The starting design was a 114-residue nanobody that lay against its target, an Immunity protein 63 domain-containing protein, using framework residues as well as all three CDR loops. Every structure and effect described here was computed, and none was confirmed by experiment.

Target sequence: MNVQEETFRGFANPVDPSPAELRSWAYQPDSVPLTSMPQDWDLLVAGDHLVATLFELAMDPACPARRFALHCLYIYAADGIRTNFRAHPKRRFRKLVEQAERVGDELMRNWAHNSRVLLARPDLFVYRDWCEGGLVRENRRL

Starting nanobody: QVQLVESGGGLVQAGGSLRLSCAASGSIEDALLVGWYRQAPGKQRELVAAIVANDNIRYADSVKGRFTLSRDNAKNTVYLQMNSLKPEDTAVYYCNVKRGRSYWGQGTQVTVSS

Structure prediction before any mutation:
Amino acid sequence: MNVQEETFRGFANPVDPSPAELRSWAYQPDSVPLTSMPQDWDLLVAGDHLVATLFELAMDPACPARRFALHCLYIYAADGIRTNFRAHPKRRFRKLVEQAERVGDELMRNWAHNSRVLLARPDLFVYRDWCEGGLVRENRRL
Amino acid sequence: QVQLVESGGGLVQAGGSLRLSCAASGSIEDALLVGWYRQAPGKQRELVAAIVANDNIRYADSVKGRFTLSRDNAKNTVYLQMNSLKPEDTAVYYCNVKRGRSYWGQGTQVTVSS
């Protein structure tokens, strides 16, 4: 391996990060704000290959990039719903929800609650409202 | 596993046009993201154009009005029509299909001479 292989903030290819690269980045004190990361990076990161790592990061209140990881978990849930779970297994998503309910803090239990609401009422799903805060149509209306 | 094969790259003079094709080994109709990224020497791979949720097409600001993304689901193929090419468009262009994770082709070189 040539020692001159370039990385950007620890990523060999930031549009396709590995779990280890994402974890290492997430604990750097300057991981946020995301101004230097690729356009729509949240959409690239929020995938089945990385969901276990994202969940670990979101579960840790000391993780500097915790809020980004949580945002990606909302995208992960959205991708399941909008594809009728063709994008990733529904069982895997449910297991993450169950784990957050069992051992998560308030932030993670809220994600789990919102995910349960969406699973029960997929007709209320609005992609943008959900991905920006877990909002469904009913909660958005006044 | 999705395999992606890009074609259509080459050398073209500024102002010219090229059409890139990406043939996928499986269905692209239900992919979370289908599109093109590019990487110039010494730069990071960046978005060029992608079809995302609800068939929204996103373009990099630098290519809007010049590049057009389209797809043919029956052929599992995505196309990038590149018009009014500039030397700044010189890069390796990579097809990307996200299905659970992202899959990438090996890339096709586009070189725009002044």
């Amino acid at each position: 391996m040539n020692v001159q292989e370039e990385t950007f903030r620890g990523f060999a290819n930031p549009v396709d990060p590995s779990p280890a690269e994402l974890r290492s980045w997430a604990y750097q004190p300057d991981s946020v704000p995301l101004t230097s990361m690729p356009q729509d990076w949240d959409l690239l990161v929020a995938g089945d290959h990385l969901v276990a790592t994202l969940f670990e990061l979101a579960m840790d209140p000391a993780c500097p990039a915790r809020r980004f990881a949580l945002h990606c978990l909302y995208i992960y849930a959205a991708d399941g719903i909008r594809t009728n779970f063709r994008a990733h297994p529904k069982r895997r998503f449910r297991k993450l929800v169950e784990q957050a309910e069992r051992v998560g803090d308030e932030l993670m239990r809220n994600w789990a609650h919102n995910s349960r609401v969406l699973l029960a009422r997929p007709d209320l799903f609005v992609y943008r409202d959900w991905c920006e805060g877990g909002l469904v149509r009913e909660n958005r209306r006044l | 596993q999705v395999q992606l094969v890009e074609s259509g790259g080459g050398l073209v003079q500024a102002g010219g046009s090229l059409r890139l094709s990406c043939a996928a080994s499986g269905s692209i109709e239900d992919a979370l993201l289908v599109g093109w990224y590019r990487q110039a020497p010494g730069k990071q791979r960046e978005l060029v154009a992608a079809i995302v949720a609800n068939d929204n097409i996103r373009y990099a600001d630098s290519v809007k009005g010049r590049f057009t993304l389209s797809r043919d689901n029956a052929k599992n193929t995505v196309y990038l029509q590149m018009n009014s090419l500039k030397p700044e468009d010189t890069a390796v262009y990579y097809c990307n299909v996200k299905r659970g994770r992202s899959y990438w082709g090996q890339g096709t070189q586009v070189t725009v001479s002044s």

Numbering is sequential along each chain, and residues belong to the nanobody unless assigned to the target. In CDR1, D30 formed a salt bridge with target R86, and L32 rested against target D79. In CDR2, A53 touched target R82 and Y127, while R58 paired with target D40. In CDR3, K98 and G100 hydrogen-bonded to the target backbone at A46 and D48 respectively, and R101 lay against target H49. Framework residues Y37, Q44, R45, L47 and W104 together covered target F8, P14, V15, Q39 and L44.

The first design swapped K to L at position 98 and was predicted to weaken binding. Leucine reached target L43 and L44 but could not keep lysine's hydrogen bond to the backbone of target A46, and A53 lost touch with target Y127. Nonpolar contact was apparently a poor substitute for a polar anchor here.

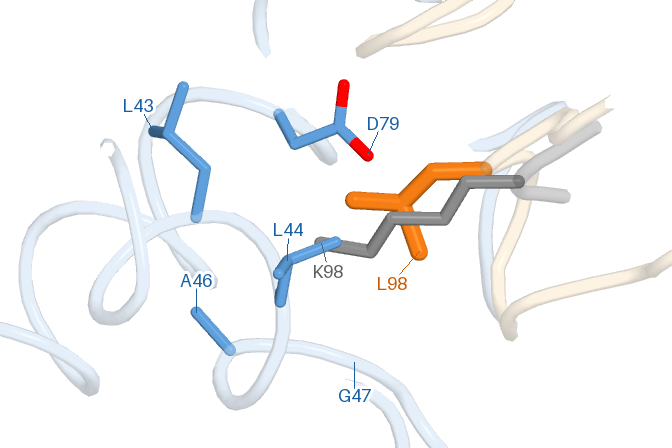
K to L at position 98, with the old side chain gray, the new one orange, and target residues including L43, L44 and A46 blue. These views use one predicted model apiece and draw its polar contacts as dashes; the text goes by what most predictions agree on, which may be fewer bonds.

With G to T at position 100, the modelled interface deteriorated. The backbone hydrogen bond to target D48 survived and was joined by one to target H49, so the contacts do not explain the loss.

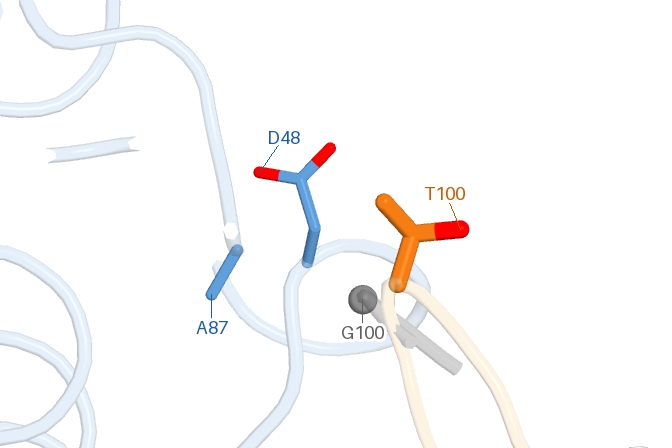
G to T at position 100, beside target D48 and A87.

A design combining R to H at position 99, R to F at position 101 and S to N at position 102 was predicted to improve binding. Where R99 had only grazed target A87, histidine settled against target R86 and A87, perhaps helped by the removal of a positive charge near that arginine. F101 covered target D48 as well as H49. N102 hydrogen-bonded to the backbone of target L44, which also drew in L33 and took over the K98 bond from target A46. No single swap could be credited, and all three were carried forward in the best design so far.

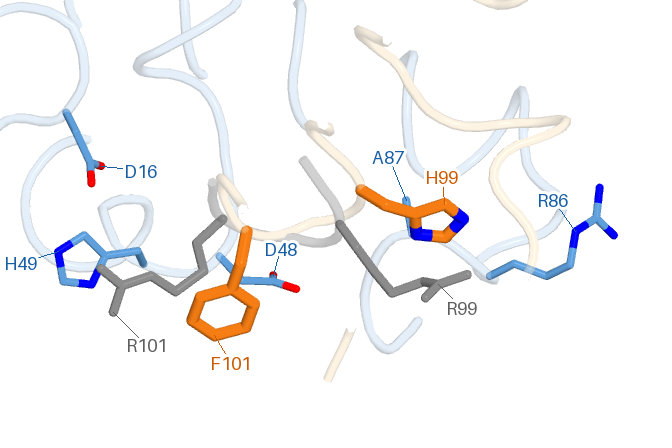
R to F at position 101 and R to H at position 99, with target D48, H49, R86 and A87.

On that background, H to Y at position 99 was predicted to be strongly deleterious. Tyrosine gave up histidine's contact with target R86 and scarcely reached target A87, while D30 came away from target T83. The larger ring may have fitted this edge of the site poorly.

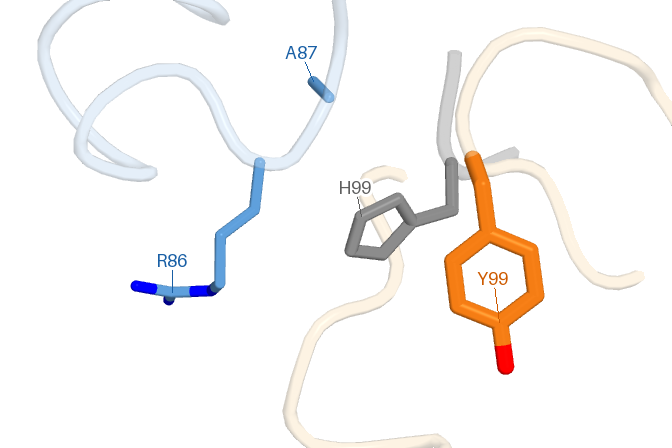
H to Y at position 99, near target R86 and A87.

Swapping D to T at position 30, L to M at position 32 and N to Q at position 102 was predicted to destabilize the complex. T30 kept a backbone hydrogen bond to target R82 but lost the salt bridge to target R86 and the contact with target T83. M32 had the same partners as leucine, and Q102 bonded to the target backbone at V15 instead of L44. The lost charge pair is a plausible cause, though it was not isolated.

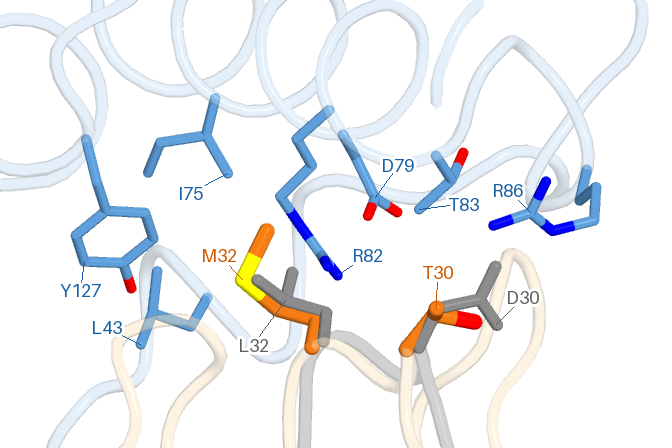
L to M at position 32 and D to T at position 30, with target L43, D79, R82, T83 and R86.

Pairing R to Y at position 58 with F to N at position 101 was predicted to impair binding. Y58 lay against target Q39, leaving target D40 without its salt bridge. N101 replaced ring packing on target D48 and H49 with hydrogen bonds to their backbone, and V52 lost contact with target L43. Either swap could have been responsible.

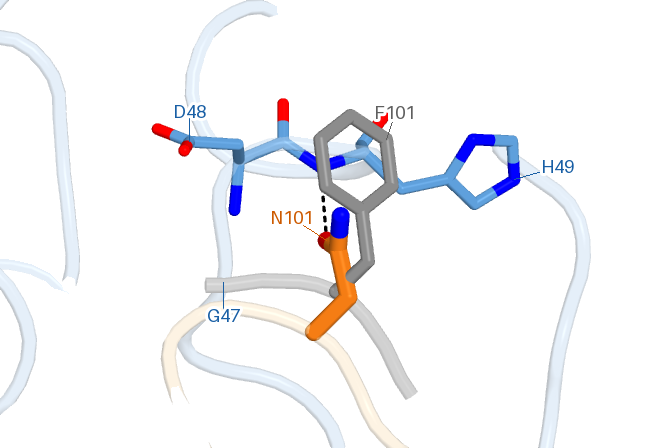
F to N at position 101, beside target G47, D48 and H49.

The swap of G to I at position 100 was predicted to weaken binding severely. Glycine had bonded backbone to backbone with target D48, but the isoleucine design could not be placed reliably on the target. Since threonine had also fared worse than glycine, the loop may need glycine's small size or backbone freedom, which these beta-branched residues lack.

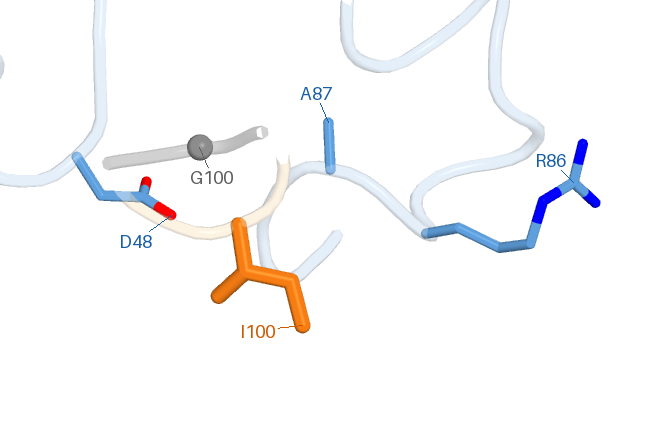
G to I at position 100, laid onto the earlier design's pose near target D48, R86 and A87.

After R to I at position 58, the modelled interface deteriorated sharply. Arginine had both lain against target D40 and paired with its charge, whereas the shorter, nonpolar isoleucine hardly reached it. This lone swap suggests that a polar partner for target D40 mattered.

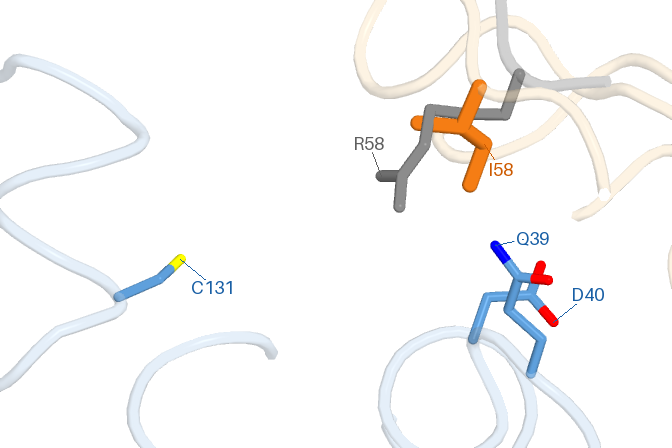
R to I at position 58, with target Q39, D40 and C131.

A design with L to V at position 32 and L to W at position 33 was predicted to destabilize the complex greatly. The two leucines had together covered target L43, L44 and D79. No dependable binding arrangement emerged for their replacements, so it is only a guess that shrinking one side chain and enlarging its neighbour spoiled a close fit.

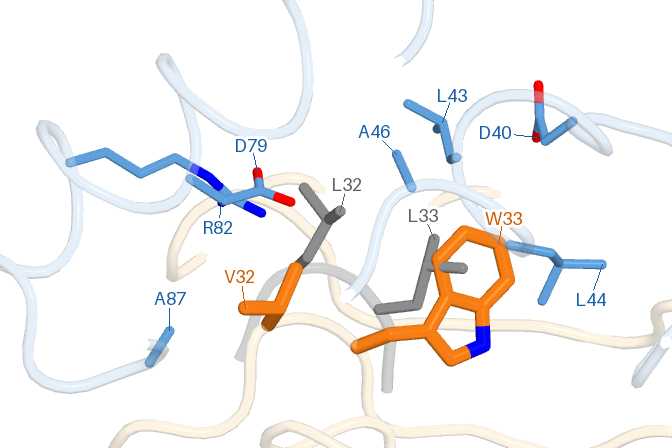
L to V at position 32 and L to W at position 33, near target L43, L44 and D79.

Together, A to F at position 53 and N to I at position 102 were predicted to impair binding markedly. F53 kept alanine's partners and added target I75, F125 and C131. I102 touched target L44 and H49 without asparagine's hydrogen bond, and L33 slipped off target L44. Broader contact thus came with a poorer design, although the effects of the two swaps could not be separated.

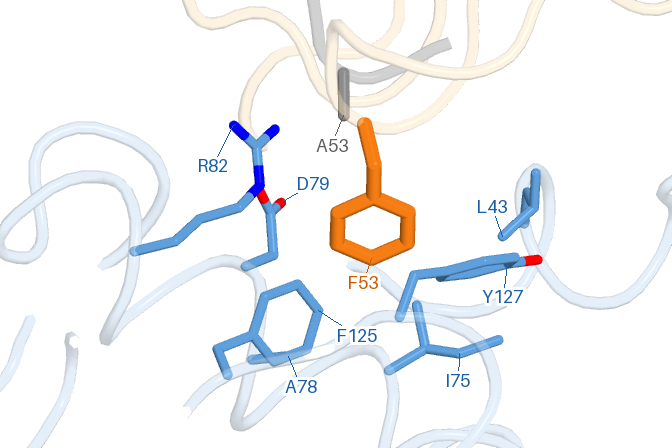
A to F at position 53, among target I75, R82, F125 and Y127.

The combination of D to T at position 30 and L to D at position 33 was predicted to be highly deleterious. How this design would sit was uncertain. Chemically, it removed the charge that paired with target R86 and put a carboxylate where leucine had met target L43 and L44, probably a costly place to bury one.

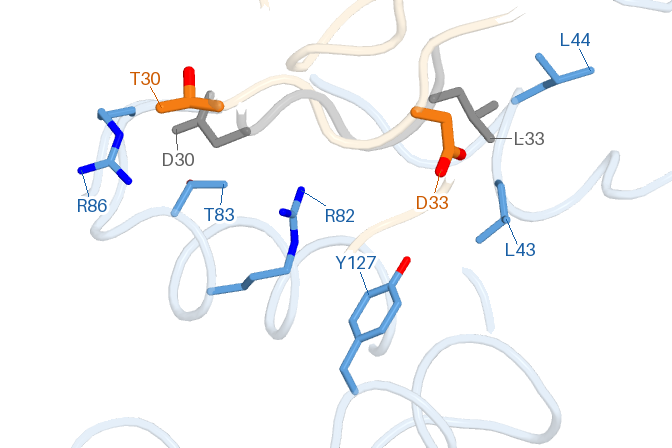
D to T at position 30 and L to D at position 33, laid onto the earlier design's pose near target L43, L44 and R86.

Swapping F to Y at position 101 was predicted to be neutral. Both rings lay against target D48 and H49, and the hydroxyl added no evident interaction. The best design so far kept phenylalanine.

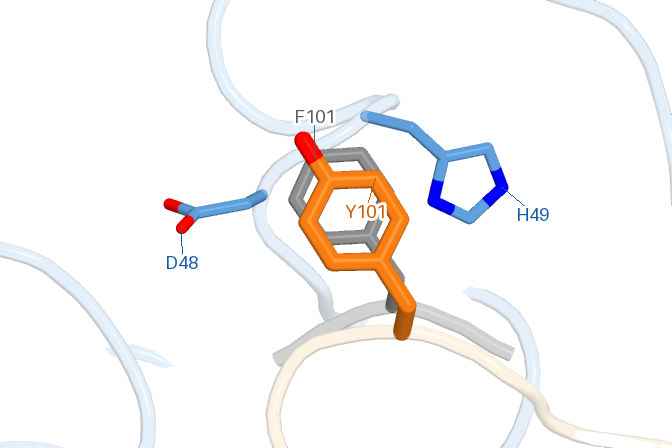
F to Y at position 101, beside target D48 and H49.

With A to M at position 53, predicted binding was essentially unchanged. Methionine retained target R82 and Y127 and extended to target F125 and C131. There seemed to be room for a flexible side chain but no reward for filling it, and alanine stayed.

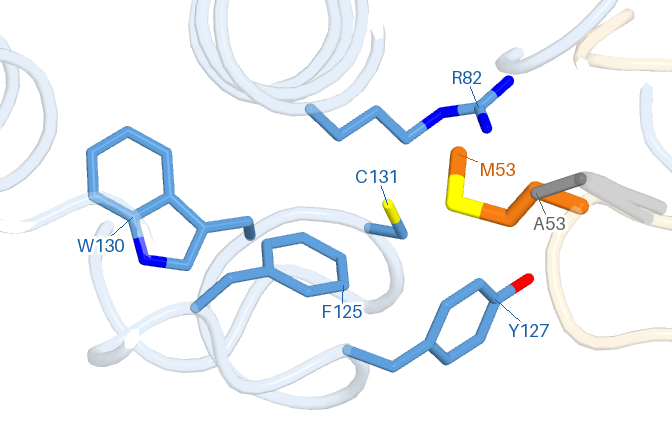
A to M at position 53, among target R82, F125, Y127 and C131.

A design carrying L to F at position 32 and L to D at position 33 was predicted to weaken binding greatly. The leucine contacts with target L43, L44 and D79 gave way to a complex too uncertain to interpret. Every design that replaced L33 had ended this way, which points to that leucine, though each carried a second swap.

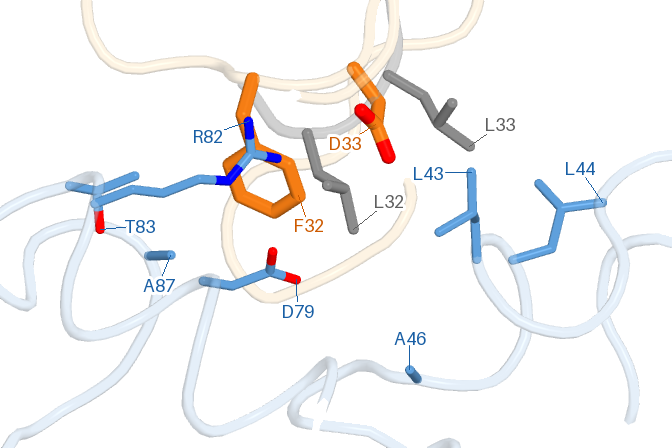
L to F at position 32 and L to D at position 33, near target L43, L44 and D79.

The swaps F to R at position 101 and N to P at position 102 were predicted to stabilize the complex. The restored arginine and the proline both lay against target H49, giving up the ring contact with target D48 and the hydrogen bond to target L44. Elsewhere, Y37 gained a bond to the backbone of target Q39, and K98 bonded to the target backbone at L43 and A46 instead of L44. Proline may have held CDR3 in a helpful shape, but it was not tested alone. Both swaps entered the best design so far.

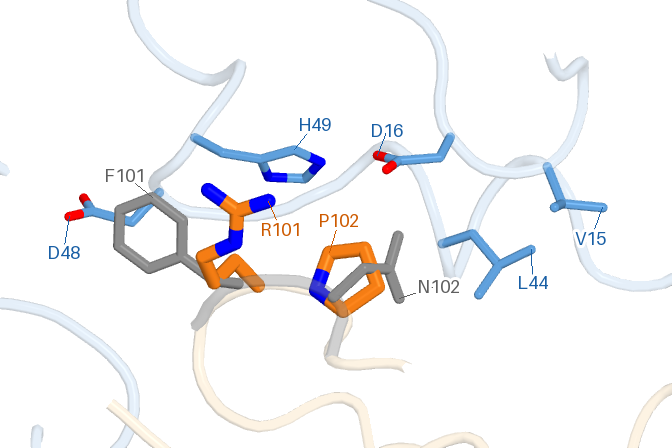
N to P at position 102 and F to R at position 101, with target L44, D48 and H49.

When K to F at position 98 was combined with H to Y at position 99, the modelled interface deteriorated. F98 spread over target L43, L44, G47 and H49 but forfeited lysine's bonds to the target backbone, much as leucine had. Y99 touched target A87 as well as R86, yet D30 again lost target T83, and Y37 lost its bond to target Q39.

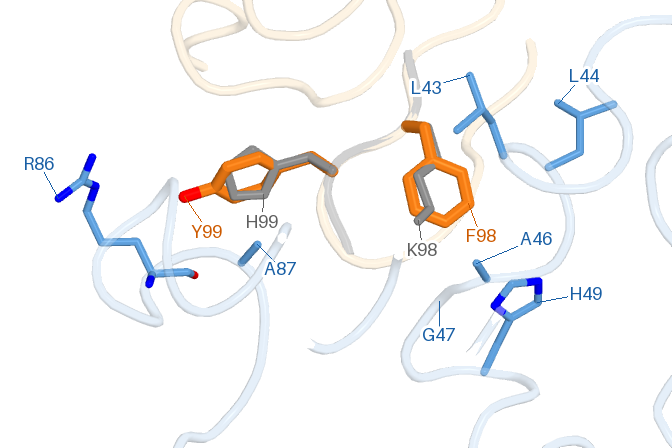
K to F at position 98 and H to Y at position 99, with target L43, L44, A46, H49, R86 and A87.

Swapping V to Y at position 52 was predicted to strengthen binding. Tyrosine preserved valine's contacts with target L43 and Y127 and reached target D40 with a hydrogen bond. A ring tipped with a hydroxyl plausibly suits this spot, where nonpolar surface borders an acid. R58 now lay against target Q39 and the G100 backbone bonded to target D79, while K98 lost its bond to target L43. The swap was kept.

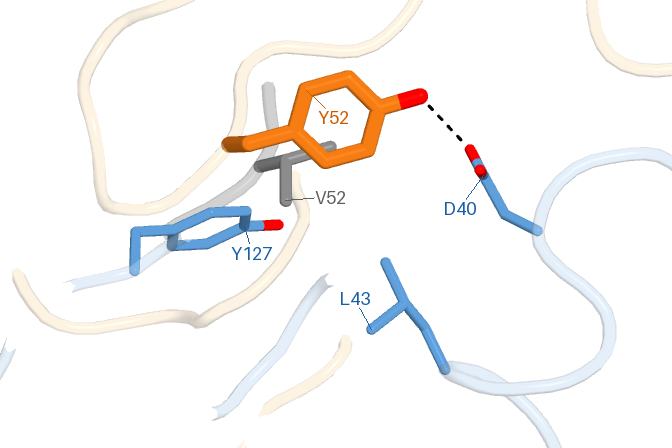
V to Y at position 52, with target D40, L43 and Y127.

That design was the best overall and was predicted to bind far better than the starting nanobody. It differed by V to Y at position 52, R to H at position 99 and S to P at position 102, with position 101 back at arginine.

Final nanobody: QVQLVESGGGLVQAGGSLRLSCAASGSIEDALLVGWYRQAPGKQRELVAAIYANDNIRYADSVKGRFTLSRDNAKNTVYLQMNSLKPEDTAVYYCNVKHGRPYWGQGTQVTVSS

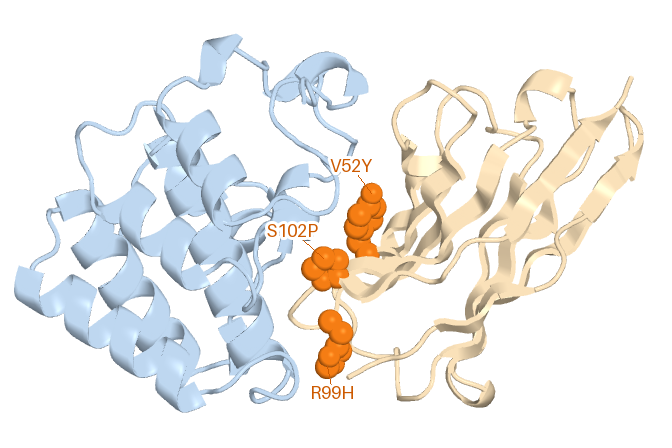
The whole final complex, with the target pale blue, the nanobody pale orange and the side chains that differ from the start as orange spheres.

For this target, the predictions favored a binder that covered target L43 and L44 with nonpolar side chains and supplied polar partners around them. L32 and L33 provided much of that cover, with framework Y37, R45 and W104 extending the interface across target L44 and V15. Position 30 did best as an acid facing target R86, and position 98 as a lysine, which in the final design bonded to the backbone of target A46 and paired with target D79. Target D40 appeared to need a polar partner, first R58 and finally Y52, with R58 shifting to target Q39. In CDR3, the favored combination was histidine at 99, glycine at 100, and arginine and proline at 101 and 102 against target H49.

The predictions argued against nonpolar replacements for K98, tyrosine at 99, beta-branched residues at 100 and isoleucine at 58. They also disfavored changes to D30, L32 and L33, although these were only tested in combination. Extra bulk at position 53 brought no predicted gain, whereas at position 52 a larger side chain that kept the existing packing and added a hydrogen bond was predicted to be beneficial.